Client: What chemical problem does this site on a gammaproteobacterial thioesterase pose?

Consultant: Its strands mix greasy side chains with both charges, beside flexible loops, so a binder must cover carbon without stranding polar groups. All structures and binding outcomes here are predictions, with no measurements behind them.

Client: The target sequence is: MDSLGHVNNARYFTFSETARLAYRDAHFSGVELPPNQDLILARTGCDFIQQLKYPDDLDLGCRVMKLGRSSIVFDVAMFRTNSDQLVAVSEAITVWFDYGAQATVPVPDALRDALTAFEPDLGQAS

The starting antibody Fv, numbered sequentially along each chain, is: VH: EVKLVESGPELKKPGETVKISCKASGFNIANSFINWVKQAPGKGLKWMGWIRKIASQTTYADDFKGRFAFSLETSASTAYLQINNLKNEDTATYFCARENLTDDSFDYWGQGTTLTVSS VL: DIVMTQAPATLSVTPGDRVSLSCRASQSIGDYLYWYQQKSHESPRLLLKYVSGRVSGIPSRFSGSGSGSDFTLTINSVEPEDVGMYYCQNSDLLKSTFGGGTKLEIK

Co-folded model of the target and the binder:
């Protein structure tokens, strides 16, 4: 939403969040998780590769690339719709958080197993 | 096999610049957090920070903000540490280390690059 | 900032001894603690993750214990090849701190 009709850079972080929420809906929903526990965003960043103008549409790809003790790191790639043209990439460092206890907690084993089974890149040499 | 191979020893004078390389094989450096660690002669390990290619993400420990710069050349599978305006206290061995993607450990280390800064 | 303090600075032992190396954090770090071995003229090597999780290929004589802010690396029966420096580390991706190290040597 800038004066030149280009997509405001803040909107790319909204796109990144949308992709992470879709990922969560798709891959966490079948996992029995402790009550009051969920992701919390610790840090995020974005590379803006190409400018977008309204009404450009994006295809979003999301993966978990690191699964630490408590951290879950998401990569989001943003492509112009019906194209291999990469327009942005973002990283979100999230942690597993107990909102009842207001504390970072380890990723539950059930979730770790589900994500490890789904994400082949998490199996790089350990 | 996962390997990190660093560039050879450096002898420099105060005020000069050095660029240390860390070449990775056996994994995709673009999907990694590459950490740098300083070890002054006779001293312990001091974490300097990390770099990752995606989203141009870097983290520098407080003592290493300013004269120190991390970079990546993913086409060459190489991470770099540049130190500008060298000082005598920069004399140390510098290690690169890969952060494990399924925990927070540094699972593979380069052999270290010895830098001597003397006038 | 978290400060990691290791003691003793130097530990002189006889092969076969059971030894303990101390690591104390300035505040609670849960189990976000790692142990590394660095032999003379070598790079560090990961020994234990999450306090007690021995890495593949590490001999069973190495074990770790502790929680919160006080941690111990134990070598049940020291062998001559165990000579070197031992470092503890607190790490959570966003920040990392090493202890000052303990030198293990043979009498």
């Amino acid at each position: 939403m800038d004066s030149l009709g280009h997509v405001n850079n803040a909107r790319y972080f909204t796109f990144s969040e949308t992709a992470r929420l879709a990922y969560r809906d798709a891959h966490f929903s079948g996992v029995e998780l402790p009550p009051n526990q969920d992701l919390i965003l610790a840090r995020t960043g974005c590379d803006f590769i190409q400018q977008l103008k309204y009404p450009d549409d994006l295809d979003l790809g999301c993966r978990v690339m690191k699964l630490g003790r408590s951290s879950i790191v998401f990569d989001v790639a943003m492509f112009r719709t019906n194209s291999d043209q990469l327009v942005a990439v973002s990283e979100a460092i999230t942690v597993w958080f107990d909102y009842g206890a207001q504390a970072t907690v380890p990723v539950p084993d059930a979730l770790r197993d589900a994500l490890t089974a789904f994400e082949p890149d998490l199996g790089q040499a350990s | 096999e996962v390997k990190l191979v660093e560039s050879g020893p450096e002898l420099k004078k105060p005020g000069e610049t050095v660029k240390i390389s860390c070449k990775a094989s056996g994994f995709n450096i673009a999907n990694s957090f590459i950490n740098w660690v300083k070890q002054a002669p006779g001293k312990g390990l001091k974490w300097m920070g990390w770099i990752r290619k995606i989203a141009s993400q870097t983290t520098y420990a407080d003592d290493f903000k300013g004269r120190f710069a991390f970079s990546l050349e993913t086409s060459a599978s190489t991470a770099y540490l540049q130190i500008n305006n060298l000082k005598n206290e920069d004399t140390a061995t510098y290690f690169c280390a890969r952060e494990n993607l399924t925990d927070d450990s540094f699972d593979y280390w380069g052999q270290g690059t010895t830098l001597t800064v003397s006038s | 900032d978290i400060v990691m303090t290791q003691a003793p600075a130097t530990l002189s032992v006889t092969p076969g001894d059971r030894v303990s190396l101390s690591c104390r954090a300035s505040q609670s770090i849960g189990d976000y603690l790692y142990w590394y071995q660095q032999k003379s003229h070598e790079s560090p090597r990961l020994l234990l993750k999450y306090v007690s999780g021995r890495v593949s290929g590490i001999p069973s004589r190495f074990s770790g214990s502790g929680s919160g802010s006080d941690f111990t690396l134990t070598i049940n029966s020291v062998e001559p090849e165990d000579v070197g420096m031992y470092y503890c580390q607190n790490s959570d991706l966003l920040k990392s701190t090493f202890g000052g190290g303990t030198k293990l040597e043979i009498k």

Does heavy I54V strengthen its hold on the target?

Consultant: No, predicted binding stays roughly level. In CDR-H2, isoleucine rests against target Asp75 and Val89; the shorter valine only grazes that patch. The extra carbon apparently matters little, and Ile54 stays.

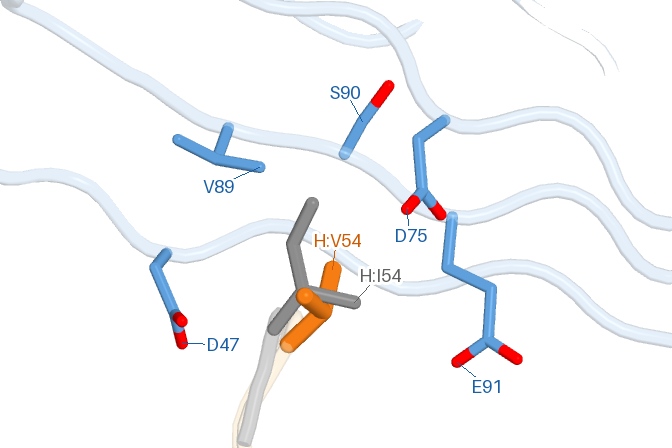
Heavy I54V near target Asp47, Asp75, Val89, Ser90 and Glu91, with the old side chain gray, the new orange and the target blue. Only one of the repeated predictions is pictured each time, with dashes for its possible hydrogen bonds; the description keeps to bonds found in a majority of the models.

Client: Does heavy L101H + light L94Y make the binder less effective?

Consultant: Yes, far less, by prediction. Heavy Leu101 in CDR-H3 lies against target Met65 and Lys66, while light Leu94 in CDR-L3 meets target Ile93. The variant has no reliable placement. Either ring might fit poorly, but their effects are inseparable, and both are dropped.

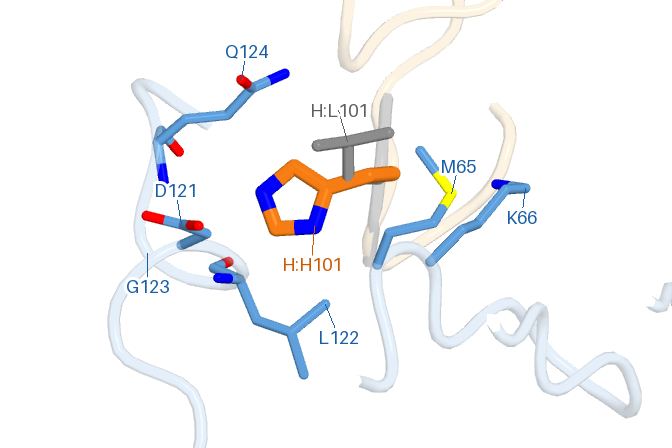
Heavy L101H, overlaid on the earlier pose, near target Met65, Lys66 and Asp121 through Gln124.

Client: If the working design acquired heavy L101S, which way would binding move?

Consultant: Upward, most likely. Serine gives up leucine's contacts with target Met65 and Lys66 but keeps the backbone hydrogen bond to target Leu67. Leucine's bulk seems dispensable, though that doesn't explain the gain. This becomes the working design.

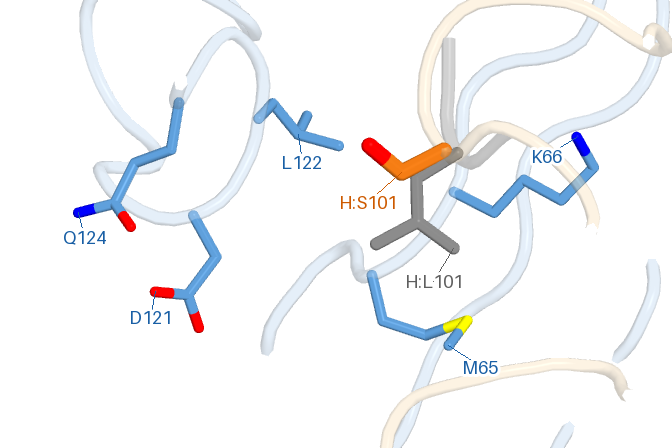
Heavy L101S near target Met65, Lys66, Asp121, Leu122 and Gln124.

Client: Does heavy S101I strengthen binding?

Consultant: No, computed binding hardly moves. Isoleucine keeps that backbone bond and reaches target Lys66, Asp121, Leu122 and Ala125, while heavy Ile54 loses contacts. More contact at this position need not help, and serine stays.

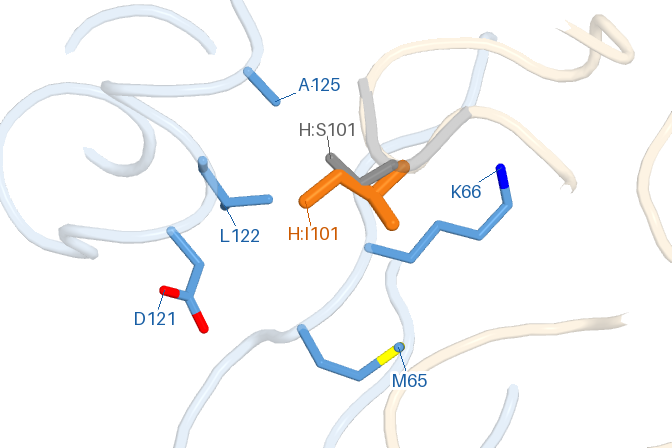
Heavy S101I near target Met65, Lys66, Asp121, Leu122 and Ala125.

Client: Does heavy R52K + S101N make it less effective?

Consultant: No, the prediction is more effective. In CDR-H2, Arg52 forms salt bridges with target Asp75 and Glu91 but sits near the positive target Arg63. Lysine keeps the Glu91 bridge, loses Asp75 and avoids Arg63. Heavy Asn101 keeps the backbone bond and adds contact with target Lys66. Reduced repulsion may help, but neither mutation can be credited alone. Both carry forward.

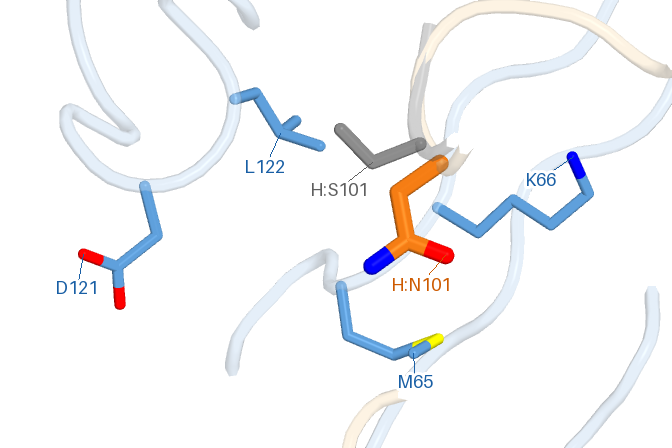
Heavy S101N near target Met65, Lys66, Asp121 and Leu122.

Client: Which way would light L93A move binding?

Consultant: Downward, most likely. This CDR-L3 leucine nestles against target Lys66 and Ile93, whereas alanine only brushes target Ser71 and Ile93. Leucine's reach probably covers a greasy patch that a methyl group cannot, so it stays.

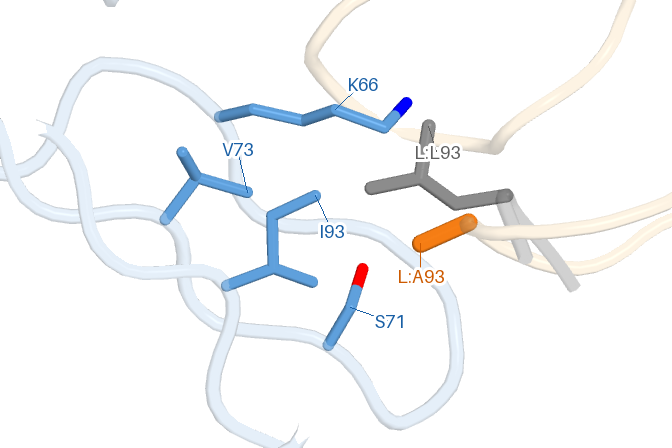
Light L93A near target Lys66, Ser71, Val73 and Ile93.

Client: Does heavy S56F strengthen the hold?

Consultant: Yes, in the model. This CDR-H2 serine hydrogen-bonds to target Asp47, while phenylalanine finds no lasting partner. Elsewhere, heavy Ile54 gains contact with target Ser90, and heavy Asn101 touches target Met65 and bonds to target Gln124. The benefit may be indirect, since the ring's own contacts don't explain it. Phe56 joins the working design.

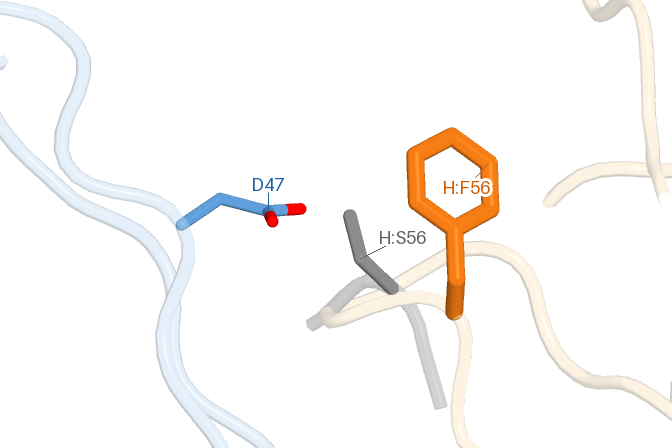
Heavy S56F near target Asp47.

Client: Does heavy N101R make it less effective?

Consultant: Yes, predicted binding weakens. Arginine retains asparagine's hydrogen bonds to the backbone of target Met65 and Leu67, but loses those to target Gln124 and brings positive charge near target Arg63. Both changes plausibly hurt, so asparagine stays.

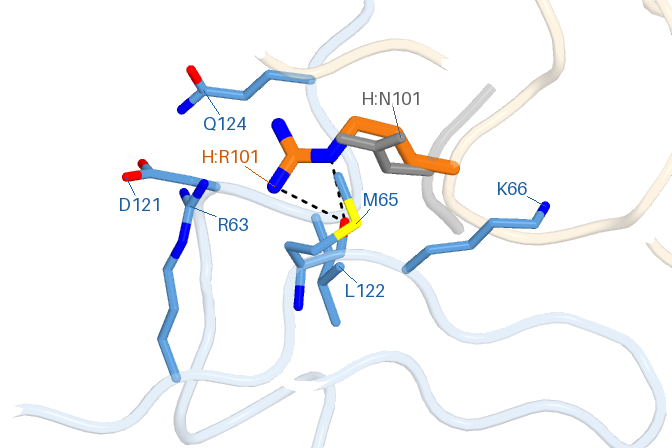
Heavy N101R near target Arg63, Met65, Lys66, Asp121, Leu122 and Gln124.

Client: Where would heavy R98I take binding?

Consultant: Downward, most likely. At the base of CDR-H3, arginine lies along target Gln124 and hydrogen-bonds to the backbone of target Ala125. Isoleucine, shorter and nonpolar, does neither, and heavy Asn101 also loses contacts. Arginine seems to steady the target's tail, and it remains.

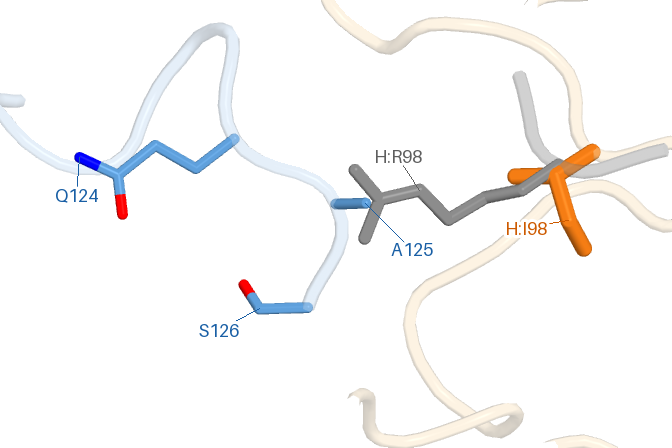
Heavy R98I near target Gln124, Ala125 and Ser126.

Client: Does heavy S32L strengthen binding?

Consultant: No, computed binding gets weaker. This CDR-H1 serine hydrogen-bonds to target Gln124. Leucine touches target Ala125 instead, while heavy Phe33 and Lys52 lose target Met65. Greasy contact seems a poor trade here, and serine stays.

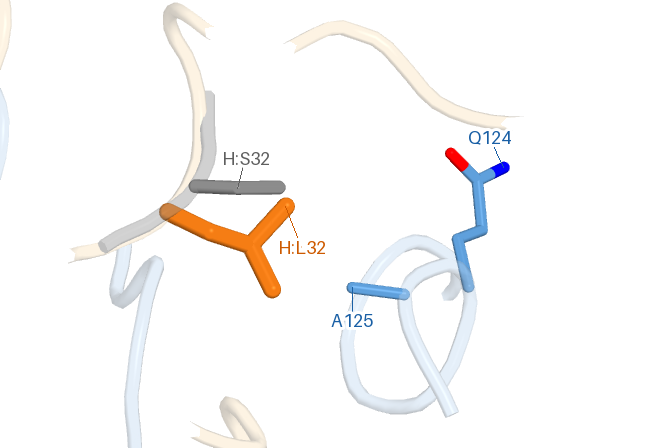
Heavy S32L near target Gln124 and Ala125.

Client: Does light S91I make it less effective?

Consultant: Yes, predicted binding falls steeply. Neither side chain at this CDR-L3 position steadily contacts the target, yet heavy Asp103 loses its backbone bonds to target Lys66 and Leu67. The branched bulk may displace CDR-H3, so serine is kept.

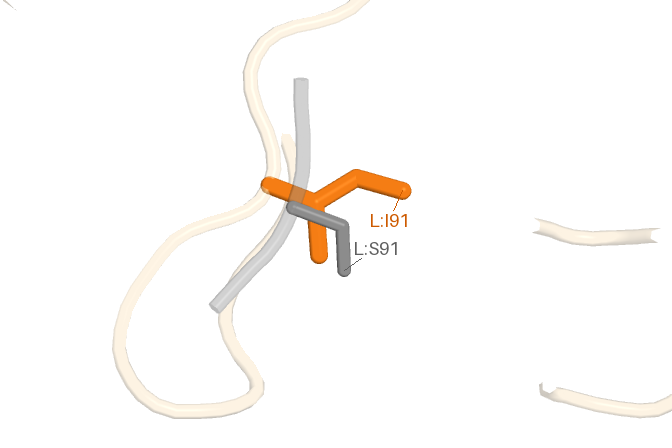
Light S91I, with no target residue close enough to draw.

Client: Which way would heavy S32A move binding?

Consultant: Downward, most likely. Alanine is nearly serine's size but lacks the hydroxyl, and the bond to target Gln124 disappears. Heavy Arg98 also leaves that glutamine. This suggests smallness alone is insufficient, and the variant is dropped.

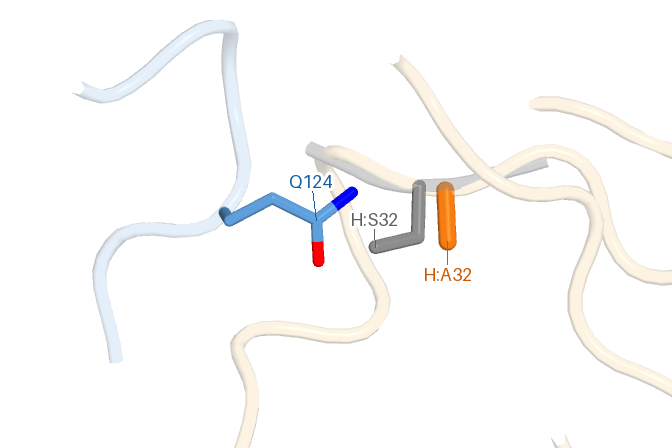
Heavy S32A near target Gln124.

Client: Does heavy S32N strengthen the hold?

Consultant: No, modelled binding weakens. Asparagine is polar but makes no lasting target contact, and heavy Arg98 and Glu99 lose target Gln124 too. The longer amide probably cannot reproduce serine's geometry, so serine remains.

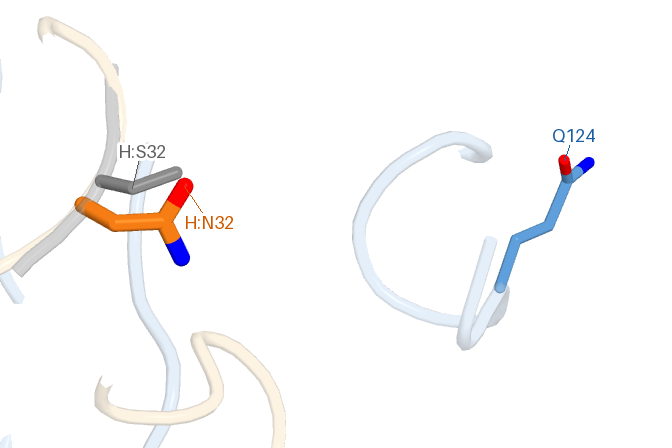
Heavy S32N near target Gln124.

Client: Does heavy S32G make it less effective?

Consultant: Yes, far less, by prediction. Serine's bond to target Gln124 vanishes, and heavy Arg98 and Glu99 again let go of that residue. Added loop flexibility might explain the steeper fall; the contacts alone don't. Serine stays.

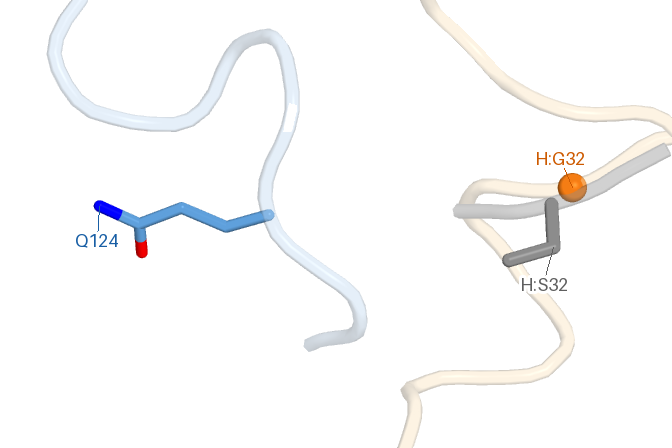
Heavy S32G near target Gln124.

Client: Which design comes out best overall?

Consultant: The one carrying heavy R52K + S56F + L101N, predicted to bind far better than the start, with a confidently modelled interface: VH: EVKLVESGPELKKPGETVKISCKASGFNIANSFINWVKQAPGKGLKWMGWIKKIAFQTTYADDFKGRFAFSLETSASTAYLQINNLKNEDTATYFCARENNTDDSFDYWGQGTTLTVSS VL: DIVMTQAPATLSVTPGDRVSLSCRASQSIGDYLYWYQQKSHESPRLLLKYVSGRVSGIPSRFSGSGSGSDFTLTINSVEPEDVGMYYCQNSDLLKSTFGGGTKLEIK

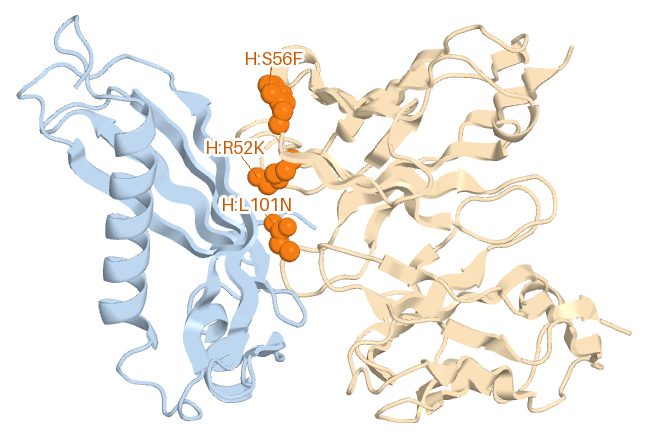
The final complex, target pale blue and binder pale orange, with side chains changed from the start as orange spheres.

Client: What does this target want from a binder?

Consultant: The predictions favor hydrophobic cover from heavy Phe33 over target Met65 and Val73, and from heavy Trp50 and light Leu93 over target Ile93. Heavy Glu99 and Asp104 supply acids for target Lys66, heavy Lys52 pairs with target Glu91, and CDR-H3 backbone bonds hold target Lys66 and Leu67.

Around the target's tail at Gln124, they favor precisely placed polar groups: heavy Ser32, Arg98 and Asn101. Heavy position 54 accepts isoleucine or valine, and phenylalanine beats serine at heavy 56, perhaps indirectly.

They argue against shrinking light Leu93, enlarging light Ser91, replacing heavy Ser32 or Arg98, and placing positive charge near target Arg63.